# Substitutions in a nanobody against a carrier domain-containing protein

The target is a carrier domain-containing protein from an Acidobacteriota bacterium.

Target sequence: MHECNAKDLRDFLNLYLAEKLQADGRSFPDDFGDSCDLLLSGVIDSLGLVELMTALQERCGREIDFDALDPEQMTKVGPLCDFVADQMERFPSSEKLAISGGSLLA

Starting nanobody, numbered sequentially rather than by an antibody scheme: QVQLVESGGGLVQPRGSLRLSCAASGFTSIIFGVSWYRQAPGKEREMVSTIDVLIGKTNYSDSVKGRFTISRDNAKNTVYLHMNSLKPEDTAVYYCNALTFRGNPWGQGTQVTVSS

Structure prediction before any mutation:
């Protein structure tokens, strides 16, 4: 199992986005941080946001219920990372125990 | 589990207009964007227009700019493609595609035929 606390997820997100921006010849905006809105700032578009969310699920090795996150919060760095970390802490073993039989993804 | 149903296709005269609809159901997934694609016989499927649902940004291919308009009715979970000044080269099956966390489902398509 990958470590998926809020700090690990921020580190992952920063590396992931840095790679994407470098491929496009761009750099982070000056005000990048927890309160940065990824879509309104233009760091990524909606496709990029979905790809990021998919990458977060792959990084954490399980499905994350992003439909439970407020749409206004899901585009912001801090709230997105905090939501994913909270999802990983909530009922992770009861659902994984019922279906995974040993967490094959870990 | 978003399901998409296109409608509004048909036969139309050159310089005519049509409105296509892409109705979404399956409320367990957030839709981040909707795209219209089209595929003419013997050609690859090509992007026509996109709408980013969260910020409302729209994009159009060069071949349709100024003639087509994409819009959304949030209350109906429906995206429209308003097609004006239609040309025979617009003849194709038109598909909508949704951007969600759980994949990019396609509709079954609606035929648009512009008679010469």

All structures and outcomes here are computed predictions about the interface, not measurements.

## 1. I30F and D52S

What happens with I30F in the binder's CDR1 loop and D52S in CDR2? Predicted affinity decreases relative to the parent, the best design so far. One side chain gains a ring and the other loses its charge, but neither design is placed reliably enough for contacts to explain the loss.

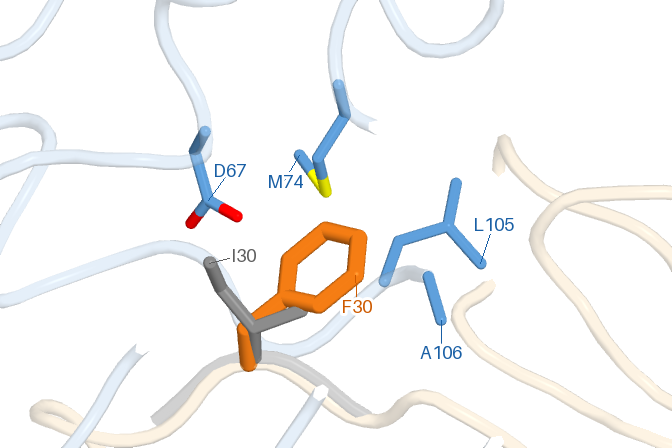
I30F with target D67 and M74, showing the old side chain in gray, the new in orange and target residues in blue. Dashes in these pictures mark polar contacts in a single prediction; some don't hold up in repeat predictions, and the text doesn't count them.

## 2. T100V and F101Y

How does CDR3 respond to T100V and F101Y? This mutant is predicted to bind worse. A hydroxyl leaves one position and appears at the next, with no dependable model to show what either meets.

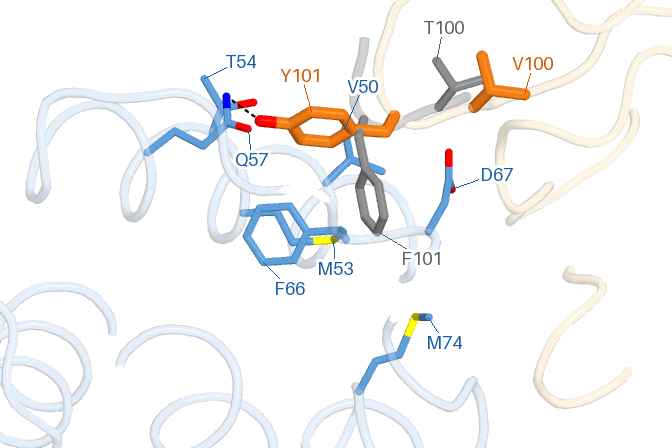
T100V and F101Y with target V50, M53 and F66.

## 3. F101W and R102K

What about F101W and R102K in the same loop? Predicted binding is essentially unchanged, so the parent stays. The pair remains aromatic and positive, and the nanobody's placement remains uncertain.

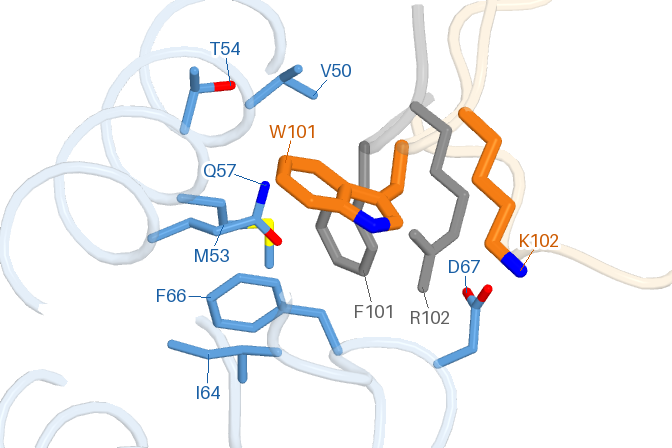
F101W and R102K with target M53, F66 and D67.

## 4. L99Y and R102Y

What do two CDR3 tyrosines, L99Y and R102Y, bring? They bring a predicted loss. Rings replace an aliphatic and a charged side chain, but the uncertain structures cannot say which matters.

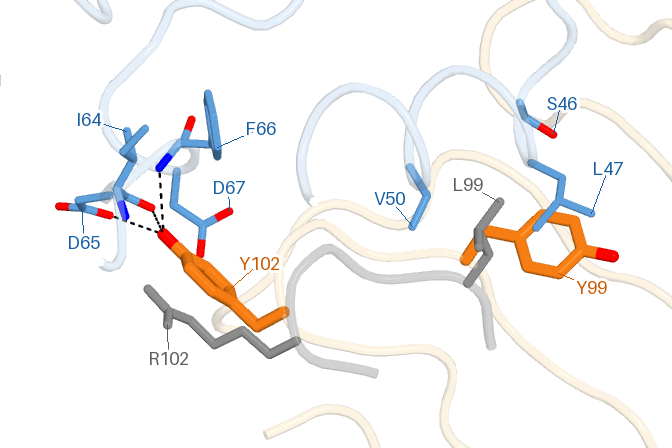
L99Y and R102Y with target L47, V50 and D67.

## 5. I30T and I55T

What if CDR1 and CDR2 become more polar through I30T and I55T? Predicted binding is reduced. Losing hydrophobic surface may contribute, though no trustworthy contacts support that guess.

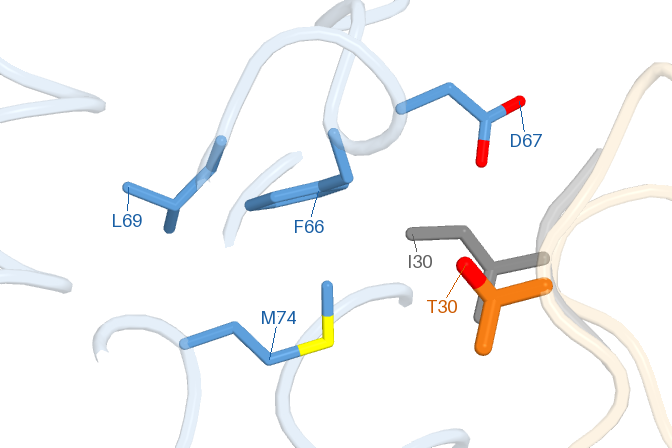
I30T with target D67 and M74.

## 6. F32I

Does removing a CDR1 ring with F32I matter? Predicted affinity hardly moves. Since neither design settles on the target, this says little about the ring's role in a defined interface.

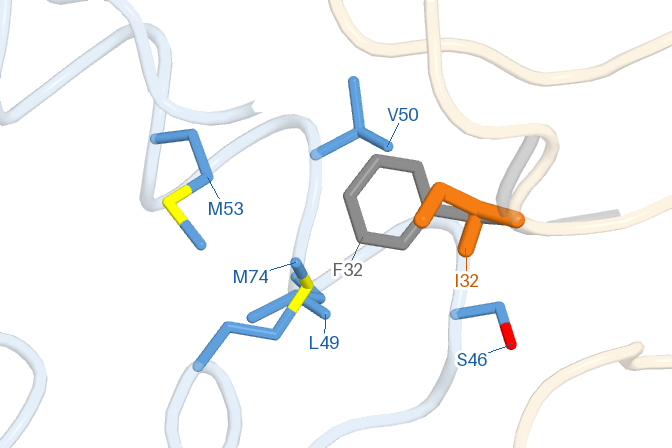
F32I with target L49, V50 and M53.

## 7. L99Y and R102S

How does L99Y fare alongside R102S in CDR3? The mutant is a poorer predicted binder, again without a reliable placement. Both mutants with Y99 also lose the binder's R102, so the two effects cannot be separated.

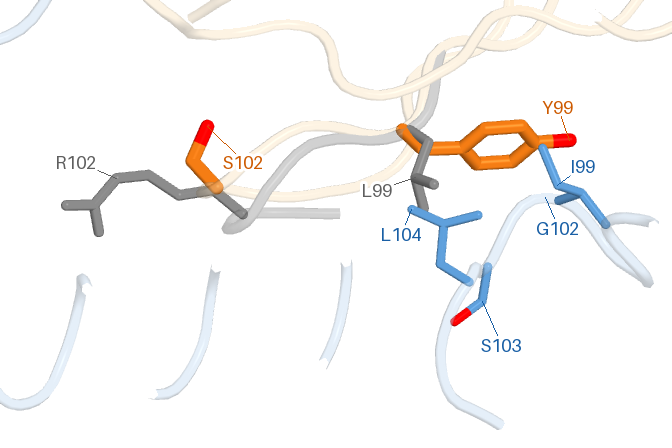
L99Y and R102S with target I99, G102, S103 and L104.

## 8. D52S and T100Y

What follows from D52S in CDR2 with T100Y in CDR3? Predicted affinity decreases. Both mutants carrying D52S have now fallen behind, but each has another substitution and neither offers interpretable contacts.

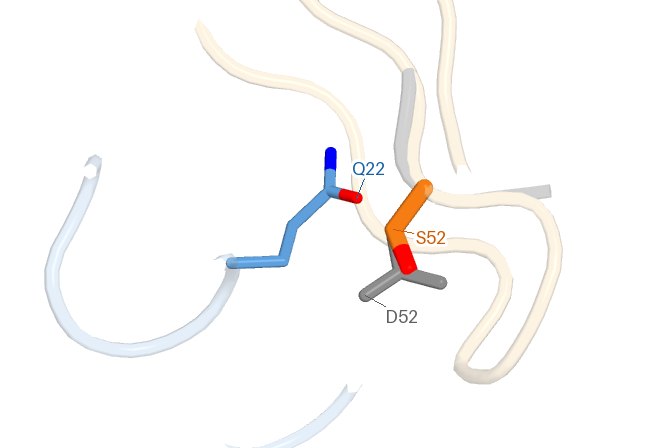
D52S with target Q22.

## 9. F32L and I55V

What if F32L and I55V trim two hydrophobic side chains in CDR1 and CDR2? Predicted binding stays about level, and neither is kept. How the two proteins meet is still unresolved.

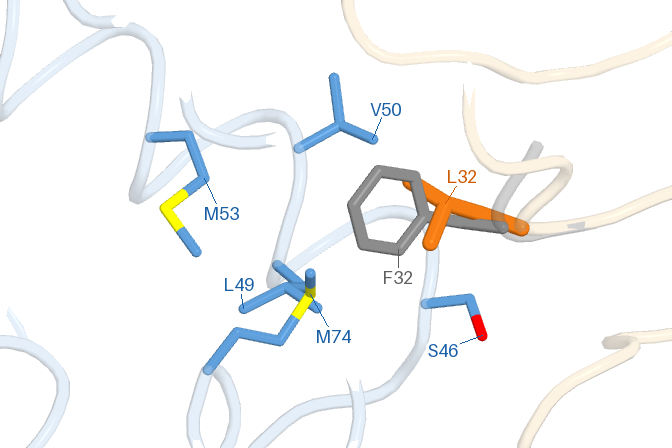
F32L with target L49, M53 and M74.

## 10. F101W and R102Y

How does a more aromatic CDR3, with F101W and R102Y, perform? It is predicted to bind worse. F101W was tolerated beside lysine, which suggests that a positive charge at binder position 102 helps, although these models cannot identify its partner.

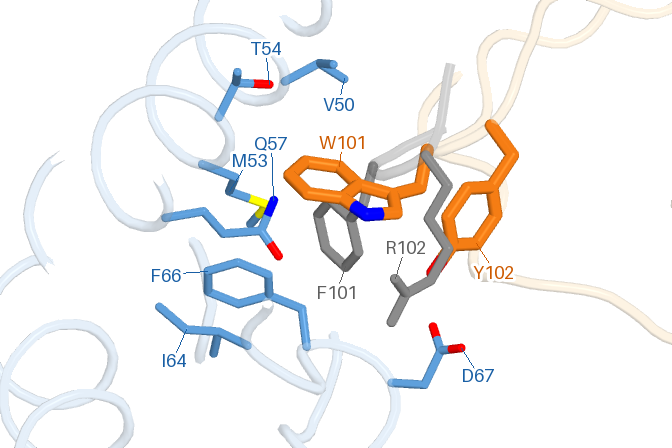
F101W and R102Y with target M53, F66 and D67.

## 11. G33A

What does adding a methyl group to CDR1 with G33A do? Predicted affinity increases greatly, and this mutant becomes the parent. The nanobody now takes a well-defined position, yet its A33 only grazes target S46. So slight a contact hardly explains the gain. Alanine allows fewer backbone shapes than glycine, so it may hold the loop in one that fits.

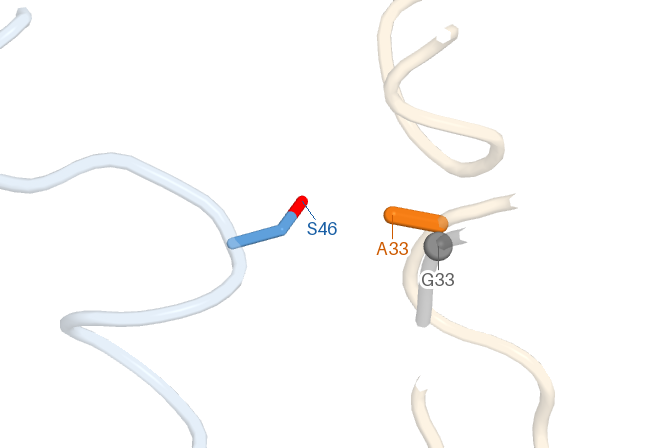
G33A with target S46.

## 12. T28W and I55M

What comes of T28W in CDR1 and I55M in CDR2? The result is a large predicted loss. In the parent, T28 brushes target D67 and I55 rests against target L39 and L40, whereas the mutant has no dependable placement. Either tryptophan's bulk or the loss of isoleucine's branched shape could be responsible.

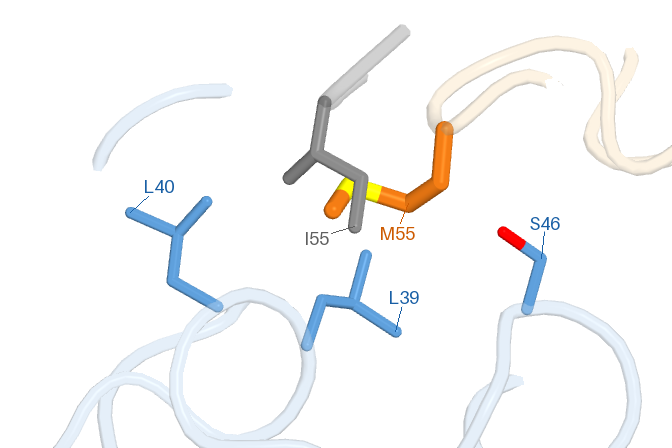
I55M with target L39, L40 and S46.

## 13. I30T and D52E

What about I30T in CDR1 with D52E in CDR2? Predicted binding is much improved, and both are carried forward. Binder residue 30 keeps its backbone hydrogen bond to target D67 and its contact with M74, while its other packing shifts from D67 to P71. Binder D52 already hydrogen-bonds to target S46, but E52 also bonds to that serine's backbone and lies against the residue. Glutamate's extra reach plausibly helps, though neither substitution is tested alone.

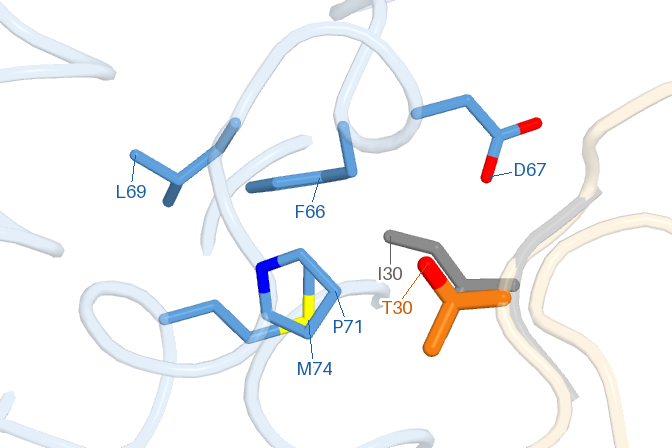
I30T with target D67, P71 and M74.

## 14. I55L and F101R

How do I55L in CDR2 and F101R in CDR3 fare? Predicted affinity decreases sharply. The parent's I55 meets target L39 and L40, and its F101 covers target M53, T54, Q57 and F66. The mutant can no longer be positioned with confidence. A charge on that partly hydrophobic surface could be costly, but I55L may contribute too.

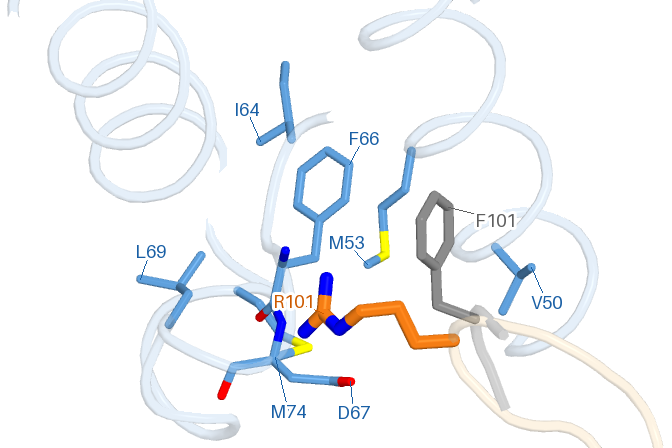
F101R with target M53, F66 and D67.

## 15. F101S

What does F101S do on its own? It makes a poorer predicted binder. Serine gives up the ring's contacts with target M53, T54, Q57 and F66 for a hydrogen bond to target D67. That aspartate also gains a bond from binder T30 and loses one from S29. The polar contacts apparently do not repay the lost packing.

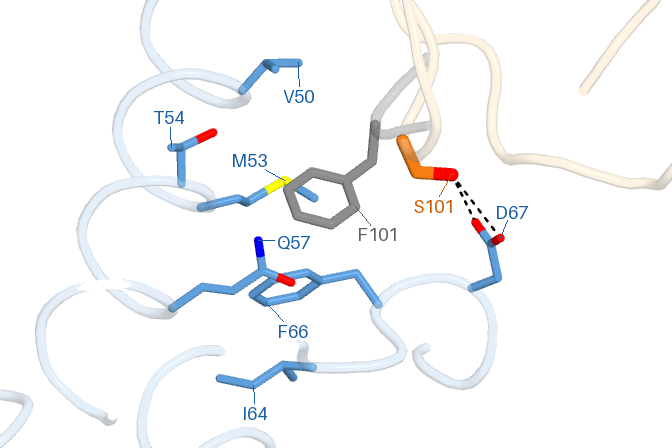
F101S with target M53, Q57, F66 and D67.

## 16. S29T

Does S29T in CDR1 make a difference? Predicted binding is about the same, and the parent stays. Threonine retains a hydroxyl and the hydrogen bond to target D67. Neighbouring binder T30 loses contact with target M74 at no evident cost.

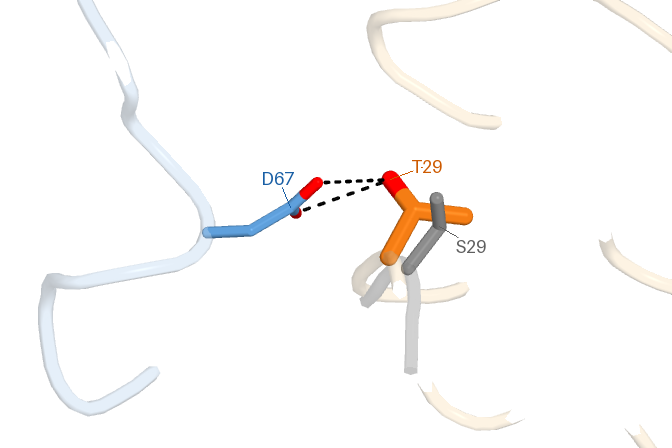
S29T with target D67.

## 17. F32L and A33S

What happens when CDR1 takes F32L and A33S? Predicted binding is reduced. Binder L32 keeps the backbone hydrogen bond to target S46 but loses the ring's packing against L49, V50, M53 and M74. Binder S33, like alanine, only skims target S46, while binder F101 shifts from target T54 and Q57 to M74. The missing ring seems the likelier cause, but A33S cannot be excluded.

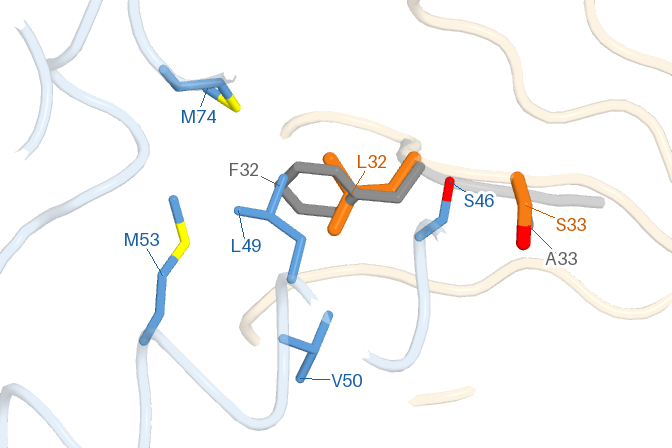
F32L and A33S with target S46, L49, V50, M53 and M74.

## 18. S29T and F101M

What if S29T is paired with F101M in CDR3? There is a predicted gain, making this the new parent. Binder M101 keeps contact with target M53 and F66, leaves T54 and Q57, and reaches V50. Binder T29 still bonds to target D67, and binder T30 adds a hydrogen bond to it. Because S29T alone changed little, F101M probably makes the difference, by itself or in combination. Its flexible side chain may suit the hydrophobic part of this patch.

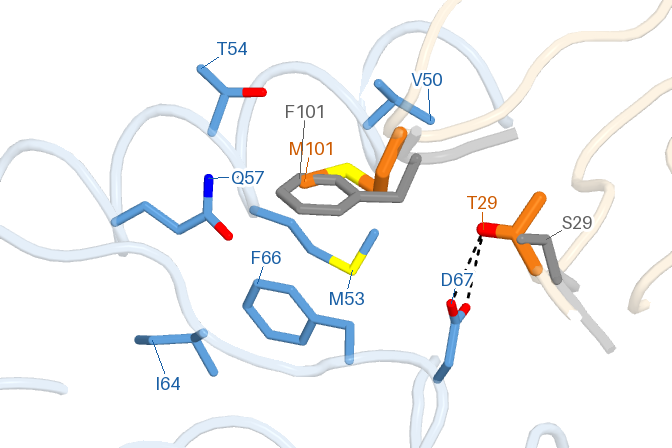
F101M and S29T with target V50, M53, F66 and D67.

## 19. K57R

What does K57R do in CDR2? Predicted affinity is roughly unchanged, so the parent stays. The lysine has no consistent partner, whereas arginine hydrogen-bonds to the backbone of target L39. That bond may only offset the cost of shedding water and fixing a long side chain.

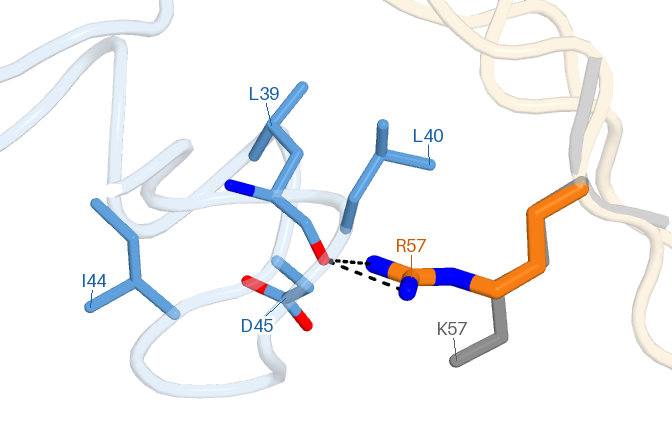
K57R with target L39, L40 and D45.

## What does this target want from a binder?

The best design carries S29T, I30T, G33A, D52E and F101M, and is predicted to bind far better than the start, with a confidently modelled interface.

Final sequence: QVQLVESGGGLVQPRGSLRLSCAASGFTTTIFAVSWYRQAPGKEREMVSTIEVLIGKTNYSDSVKGRFTISRDNAKNTVYLHMNSLKPEDTAVYYCNALTMRGNPWGQGTQVTVSS

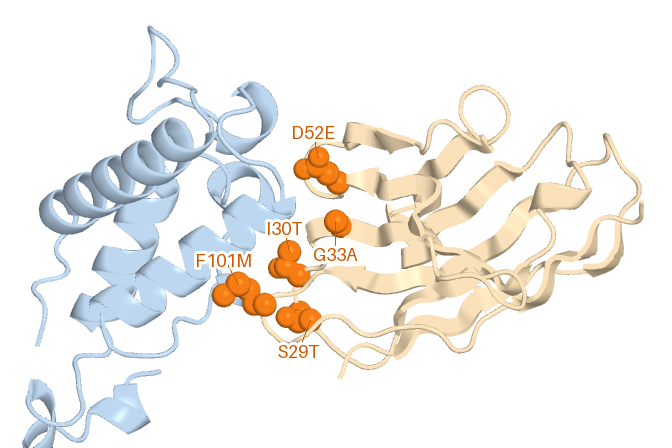
The final complex, with the target in pale blue, the binder in pale orange and side chains that differ from the start as orange spheres.

The predictions favor hydrophobic side chains against the target's helices. An aromatic binder F32 covers target L49, V50, M53 and M74, while a flexible binder M101 meets target V50, M53 and F66. Aliphatic binder residues extend this surface: L99 against target S46, L47 and V50, L54 against target L39 and T75, and I55 against target L39 and L40.

They also favor polar partners for two target residues. Target S46 hydrogen-bonds with the binder's E52 and F32 backbone. Target D67 takes hydrogen bonds from the binder's small, polar T29 and T30 and forms a salt bridge with its R102. At binder position 33, alanine is strongly preferred to glycine, perhaps for loop shape.

The predictions argue against a small polar residue at binder position 101. Less certainly, since these came in pairs, they discourage arginine there, removing the ring at 32 or the charge at 102, adding bulk at 28, and replacing I55. An added hydrogen bond does not by itself ensure a predicted gain, especially when it costs hydrophobic packing.